Target, ribosome maturation factor RimP from Spirochaetota (possibly a single domain): MDFIKPSTLAHYNECEPLVTGLGYALVELNVFKRQGNWQVKAVITGKNGIGVNDCAKVHRALLTRLEVVFDSRDVYVEVASPGLDRIIKNAAEFSLFTGKTVKLWNTDITDWMQGTIVSSDDTAVLIDIGSENVSVPYSKIAKAKLV

Starting design, a 76-residue minibinder: GKYSSDDYAILKFKDPSPEQLRIIKREVKKHGLEIAKTDVEGDYVVFLFKKKDEGKVKKLAERLRRILKGLKVILV

The two are predicted to dock like this:
């Protein structure tokens, strides 16, 4: 599984402080220009779950800032929560889901592994499987899904 | 997919249950095979074997289709 440092994502450094300042975490950010319009897609999470009002707060903050950053009114922003069964796309996401249960394919054991996310760094995630804590390098994870 | 059938003998299994996975791994050993690599592609668990073992892998696929009728088995 790839680890992509979030600070290298386009406009992450402009957006992330707004999201965290509102009490949420930025899981995913995609920013691109299509036919003269800026498209901004953000996925957010939080300790108390994410509802419509949470997404609306983040939407307003991102739109206001990015209209200034792009010097444009042609900015379309979407804000969503991750699904309860999110497929983890970037290994950097593990640290945002501490305390959540994950099911992952470990290529070293040729099997699925399930447990609670304890911590993660740039190379590996620590999973509590009930009997012990297991460090799983991202290079050994073929797929990971929140359960 | 990501792997060439010129380099590997490749089996794919659609969303196998834990019991089905255990049986698959047991049958791999019974056929004298060793899994060289494993991956996941969408809902498919992927087992890669050395190309030289293609004949054994074909027999393995035939056996698995007989004993695991609820499982989609693809030989690439």
């Amino acid at each position: 599984m790839d680890f992509i440092k979030p600070s290298t994502l386009a406009h992450y450094n402009e957006c992330e402080p707004l999201v965290t300042g509102l009490g949420y975490a930025l899981v995913e950010l995609n920013v691109f220009k299509r036919q003269g319009n800026w498209q901004v897609k953000a996925v957010i999470t939080g300790k108390n779950g994410i509802g419509v009002n949470d997404c609306a707060k983040v939407h307003r903050a991102l739109l206001t800032r990015l209209e200034v950053v792009f010097d444009s009114r042609d900015v379309y922003v979407e804000v969503a929560s991750p699904g309860l069964d999110r497929i983890i796309k970037n290994a950097a996401e593990f640290s945002l889901f501490t305390g959540k249960t994950v099911k992952l394919w470990n290529t070293d054991i040729t099997d699925w592994m399930q447990g609670t996310i304890v911590s993660s760094d740039d190379t590996a995630v620590l999973i509590d499987i009930g009997s012990e804590n297991v460090s799983v390098p991202y290079s050994k994870i073929a797929k990971a899904k929140l359960v | 997919g990501k792997y060439s059938s010129d380099d590997y003998a490749i089996l794919k299994f659609k969303d196998p249950s834990p019991e089905q996975l255990r049986i698959i791994k047991r049958e791999v050993k019974k056929h004298g095979l060793e899994i060289a690599k494993t991956d996941v592609e969408g809902d498919y668990v992927v087992f890669l074997f050395k190309k030289k073992d293609e004949g054994k892998v074909k027999k393995l696929a035939e056996r698995l289709r007989r004993i695991l009728k609820g499982l989609k088995v693809i030989l690439v």

The site comprised the target's strand residues W105, N106, T110, D111, W112, A142 and K143, and its loop residues T107 and I109. The starting binder met it with L21 and K25 from helix 1, T38 and V40 from strand 2, G42 from a loop, and V45 and F47 from strand 3. All structures and binding effects described here were computed, not measured.

## Variant 1: K25N+V45F

The replacements K25N+V45F were predicted to fall far below the starting design, the initial running best. Binder K25 had formed a salt bridge with target D111 and a hydrogen bond to the T110 backbone, while V45 lay against target W105. The variant could not be placed reliably. Asparagine lacks lysine's reach and charge, and phenylalanine adds bulk, so either could have been responsible.

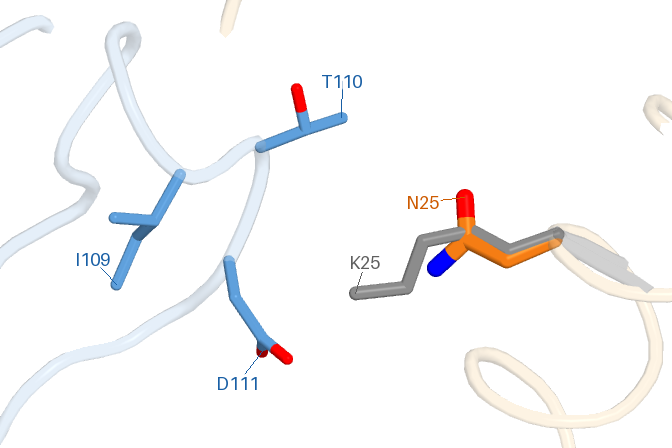
K25N laid onto the earlier pose near target I109, T110 and D111, with the old side chain gray, the new one orange and target residues blue. Only one of the repeated predictions is pictured each time, with dashes for its possible hydrogen bonds; a bond that most other predictions lack is treated as absent in the text.

## Variant 2: G42I

Compared with the running best, G42I produced much looser predicted binding. The backbone of binder G42 had hydrogen-bonded to target K143, but the variant's placement was uncertain. Glycine permits backbone angles that isoleucine resists, so the loop may have needed that freedom.

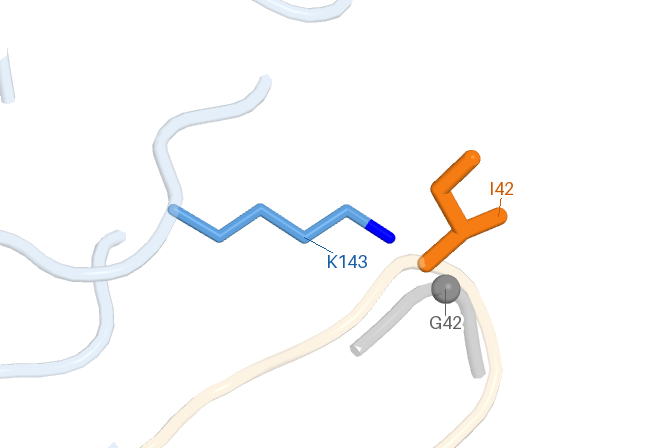
G42I laid onto the earlier pose beside target K143.

## Variant 3: K25R

Against the target, K25R was predicted to perform far worse than the running best. No dependable complex emerged to show whether the binder's links to target T110 and D111 survived. Arginine retains the positive charge, which suggested that side-chain shape also mattered.

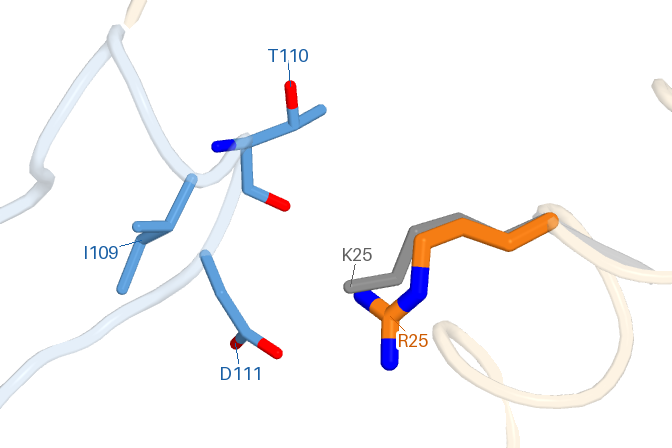
K25R laid onto the earlier pose near target I109, T110 and D111.

## Variant 4: R65Q

With R65Q, predicted binding moved upward, and this variant became the running best. Neither arginine nor glutamine at this position in the binder's helix 2 touched the target consistently, so the contacts did not explain the gain.

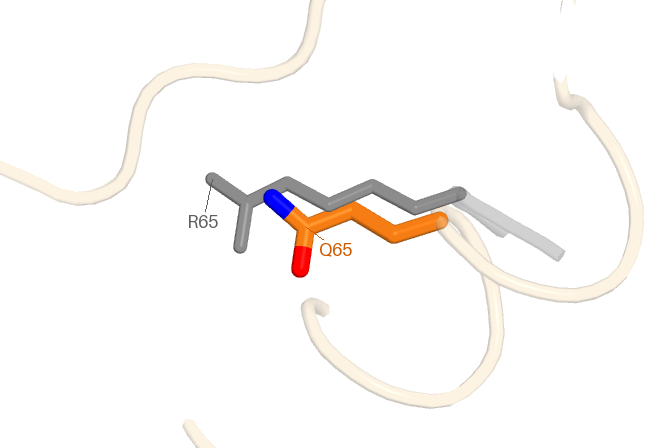
R65Q, with no target residue close enough to draw.

## Variant 5: T38I+D39E

When the binder carried T38I+D39E, its predicted affinity fell. Binder T38 had hydrogen-bonded to target W105 and rested against it and T110, while D39 grazed A142. The variant adopted a different pose: I38 met target G51 and V52 and made backbone hydrogen bonds with S81, while E39 lay against A80, near the like-charged E78. Losing threonine's hydroxyl may have weakened the original pose, though neither replacement was tested alone.

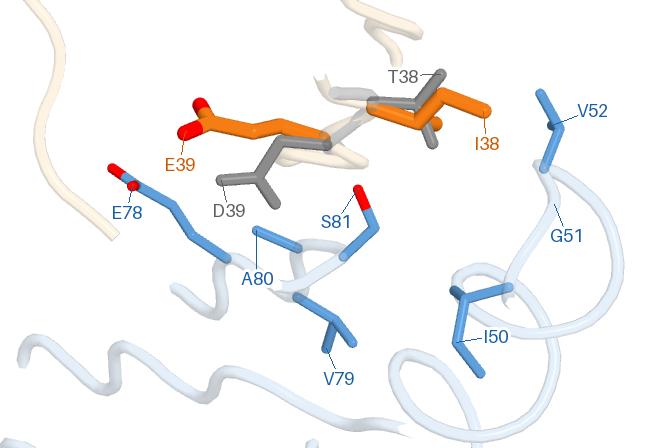
T38I+D39E with the old binder laid onto the new pose, near target G51, V52, E78, A80 and S81.

## Variant 6: V28I

V28I roughly matched the running best in the predictions and was not kept. This position in the binder's helix 1 had no lasting target contact before or after. Binder T38 picked up contact with target T107, without evident benefit.

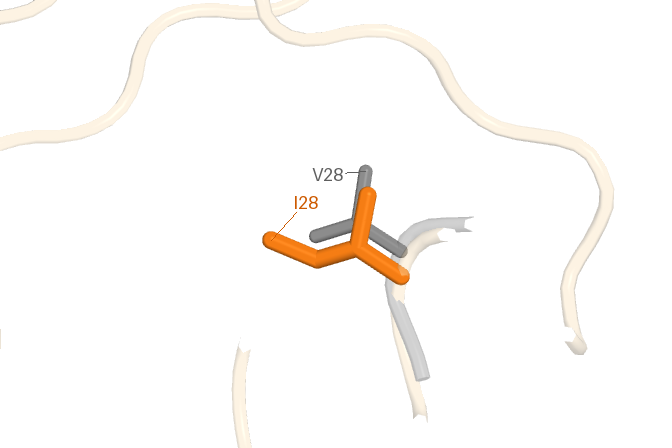
V28I, with no target residue near enough to show.

## Variant 7: V45A+F47L

Relative to the running best, V45A+F47L gave looser predicted binding. Binder A45 still reached target W105, but L47 only brushed T110, where F47 had covered both. Binder K25 lost its hold on T110 and T38 its packing against W105, although I35 gained contact with T110 and T38 with T107. The smaller side chains probably filled the interface less well.

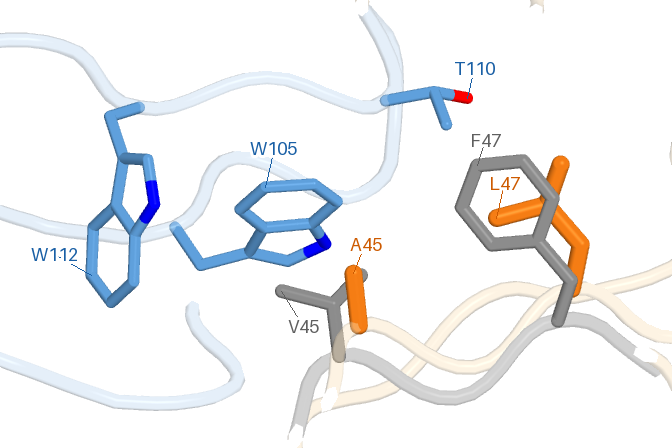
V45A+F47L beside target W105, T110 and W112.

## Variant 8: L21S+I35S

The L21S+I35S variant was predicted to perform much worse than the running best. Binder L21 had nestled against target W105 and D111, and loop residue I35 had skimmed T110. With serines there, the pose was unreliable. Removing hydrophobic surface could have harmed the interface or the binder's own fold.

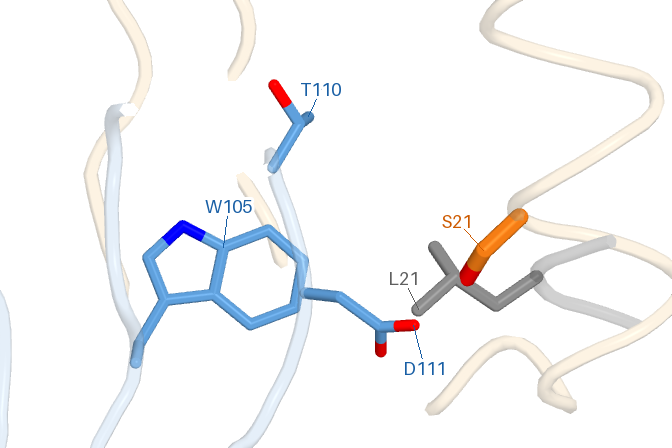
L21S near target W105, T110 and D111.

## Variant 9: V40Q+V45M

V40Q+V45M sent predicted binding sharply downward. Binder V40 had fitted among target W105, W112, A142 and K143, with V45 also against W105. The variant found no convincing placement. Both new side chains are longer and more flexible than valine, and glutamine is polar, which may have suited this largely nonpolar patch poorly.

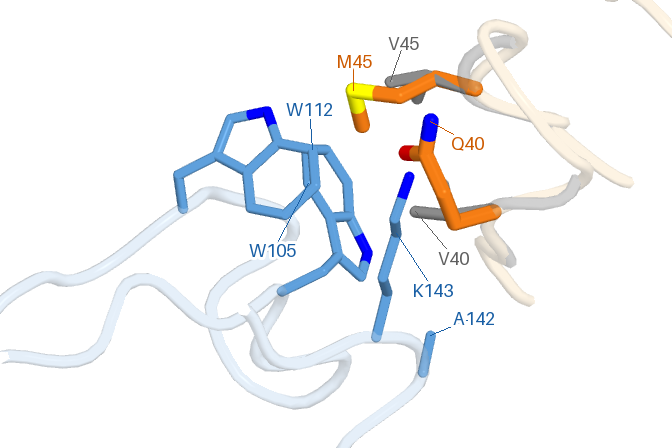
V40Q+V45M laid onto the earlier pose near target W105, W112, A142 and K143.

## Variant 10: V40W+V45I

With V40W+V45I in the binder, affinity was expected to drop. W40 kept valine's partners, target W105, W112, A142 and K143, and I45 stayed against W105, while binder T38 gained contact with T107. These contacts did not account for the decline, though tryptophan may have been an awkward fit.

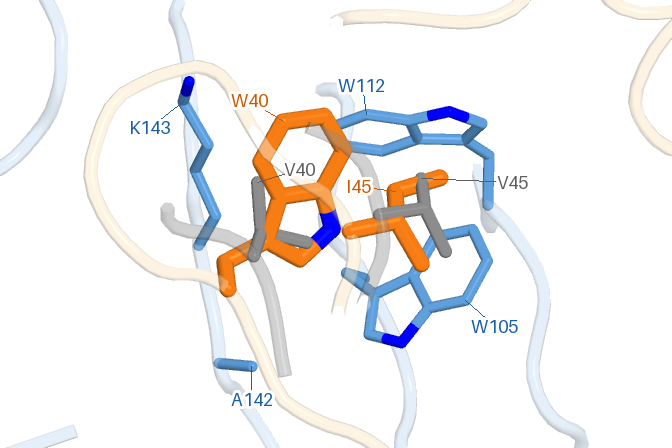
V40W+V45I beside target W105, W112, A142 and K143.

## Variant 11: V40Y+V45I

The pair V40Y+V45I was predicted to trail the running best by a wide margin. The valines' packing around target W105 gave way to an uncertain pose. Only binder position 40 differed from variant 10, so tyrosine appeared less tolerable than tryptophan, and size alone was not the explanation.

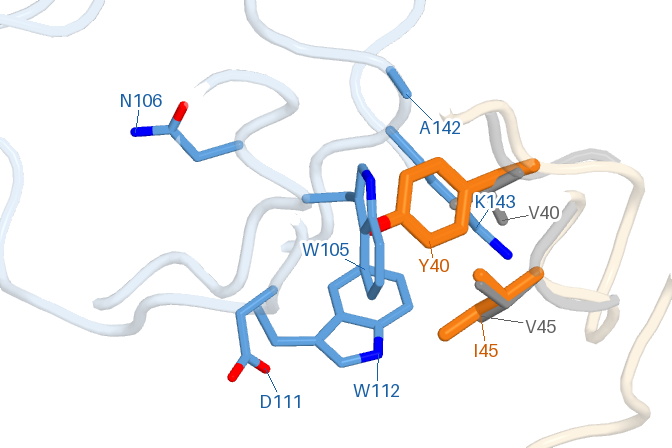
V40Y+V45I laid onto the earlier pose near target W105, W112, A142 and K143.

## Variant 12: K25R

K25R, now on the running best containing R65Q, produced far looser predicted binding. This time a pose emerged: binder R25 kept the salt bridge to target D111 and the hydrogen bond to the T110 backbone. Its packing shifted from T110 to D111, however, and binder F47 lost contact with T110. Arginine's broader tip may have disturbed the fit there.

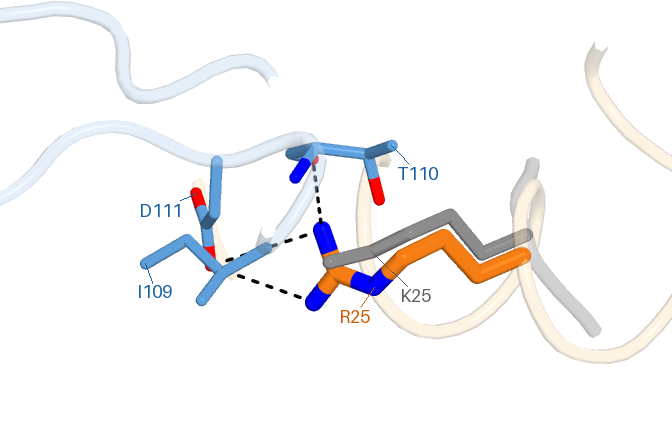
K25R beside target I109, T110 and D111.

## Variant 13: D39H+V40A

Against the target, D39H+V40A fared far worse than the running best in the predictions, and its placement was doubtful. Binder D39 had only grazed target A142, whereas V40 had sat among W105, W112, A142 and K143. Alanine plausibly left a gap, but histidine's share could not be separated.

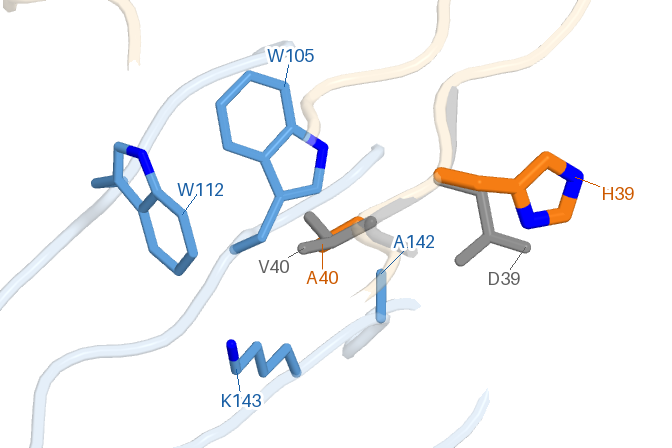
D39H+V40A laid onto the earlier pose near target W105, W112, A142 and K143.

## Variant 14: V45Y

For V45Y, the predicted direction was steeply downward. Binder V45 had rested on target W105, but tyrosine yielded no trustworthy complex. As a lone replacement, it suggested that a large aromatic side chain did not fit here.

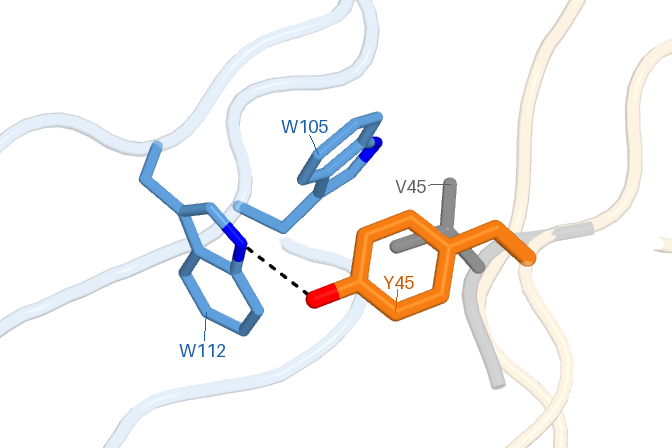
V45Y laid onto the earlier pose near target W105 and W112.

## Variant 15: F47I

Once the binder carried F47I, its computed affinity fell greatly. F47 had reached target W105 and T110, but I47 made no consistent target contact, and binder K25 lost its hydrogen bond to the T110 backbone. Variant 7 had lost the same bond, suggesting that the phenylalanine ring also supported the neighboring polar contact.

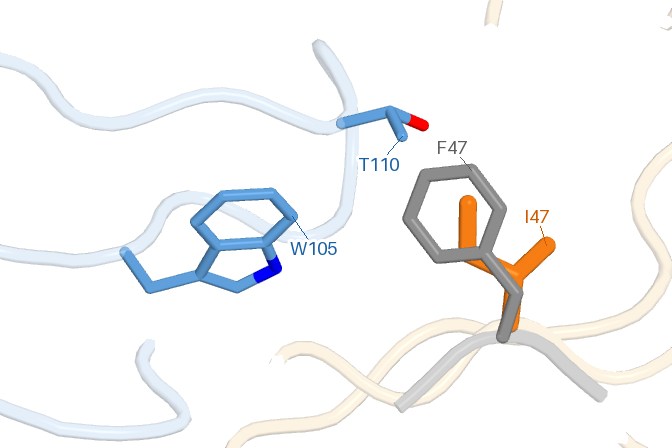
F47I near target W105 and T110.

## Variant 16: P18H+V45I

P18H+V45I was predicted to outperform the running best and took its place. In the binder's helix 1, P18 had made no regular target contact, while H18 lightly touched target D111. Binder I45 kept valine's contact with W105 and extended to W112. The extra methylene may have improved the packing, but neither replacement was isolated, and V45I had also appeared in the weaker variants 10 and 11.

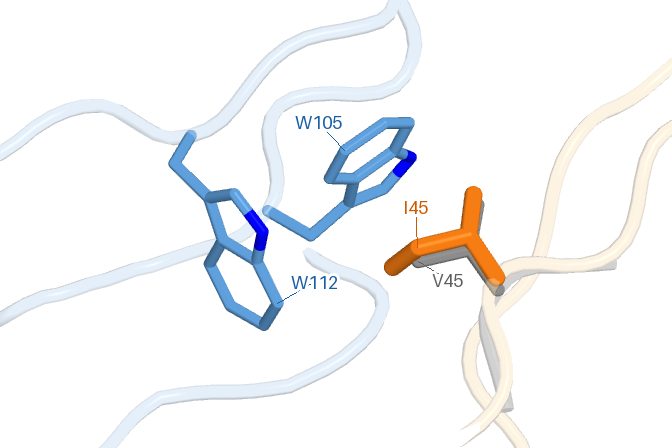
V45I beside target W105 and W112.

## Variant 17: I45W

Compared with the running best, I45W gave much weaker predicted binding. Binder I45 had fitted against target W105 and W112, whereas the tryptophan variant could not be positioned with confidence. As with tyrosine, the ring was probably too large.

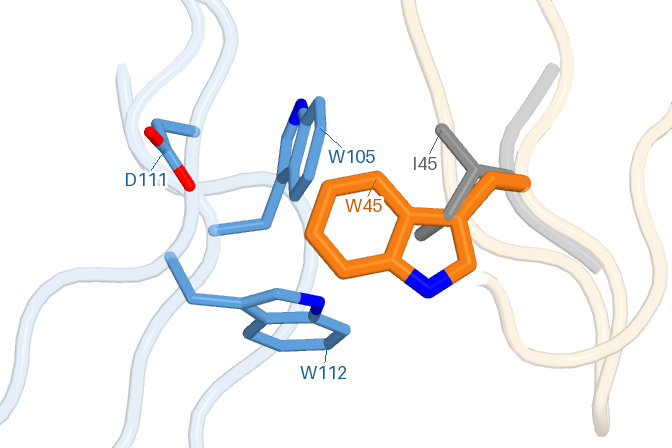
I45W laid onto the earlier pose near target W105, D111 and W112.

## Variant 18: T38N

The T38N variant was predicted to perform better than the running best and succeeded it. Binder T38 had hydrogen-bonded to target W105 and leaned on it. N38 kept a bond to W105, added bonds to T110 and the T107 backbone, and lay against both threonines. Binder V40 also gained contact with A142. Asparagine's amide both donates and accepts hydrogen bonds, which likely suited this polar pocket.

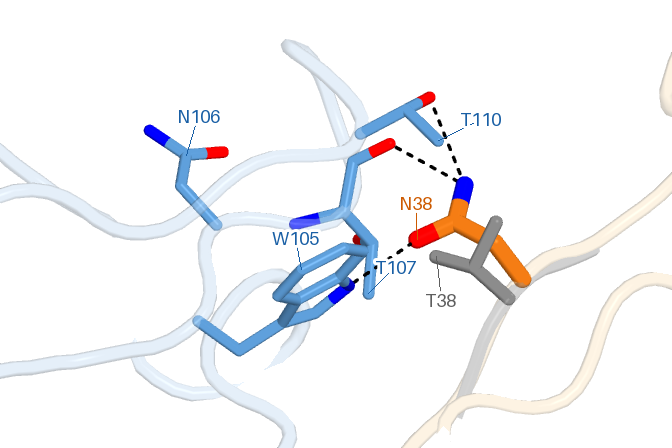
T38N among target W105, N106, T107 and T110.

## Variant 19: K25E+F47Q

K25E+F47Q moved predicted binding far downward, with no reliable pose. Binder K25 had bonded to target D111 and the T110 backbone, and F47 had rested on T110. Glutamate would face a like charge at D111 and glutamine removed the ring, so both could have contributed.

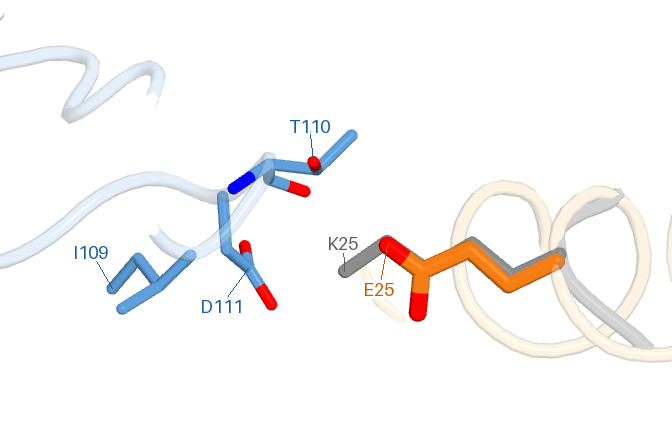
K25E laid onto the earlier pose near target I109, T110 and D111.

## The resulting design

The overall best was variant 18, carrying P18H+V45I, T38N and R65Q. It was predicted to bind far better than the starting design, with a confidently modelled interface.

Its sequence: GKYSSDDYAILKFKDPSHEQLRIIKREVKKHGLEIAKNDVEGDYIVFLFKKKDEGKVKKLAERLQRILKGLKVILV

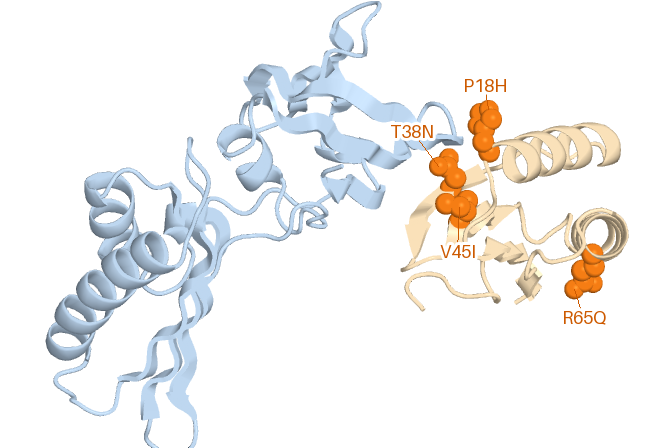
The whole final complex, with the target pale blue, the binder pale orange and side chains that differ from the start as orange spheres.

The predictions favored compact hydrophobic side chains around the target's tryptophans: binder L21 against W105 and D111, V40 against W105, A142 and K143, and I45 against W105 and W112. Beside these, they favored asparagine at binder position 38 for hydrogen bonds to target W105, T107 and T110, and lysine at 25 for D111 and the T110 backbone. Phenylalanine at 47 covered target T110, and glycine at 42 offered its backbone to K143. Binder H18 and Q65 were carried along without a clear interface role.

The predictions disfavored tyrosine or tryptophan at binder position 45, isoleucine at 42 or 47, and even the conservative arginine at 25. Every variant that replaced L21 or V40 also fared worse, though each carried a second replacement.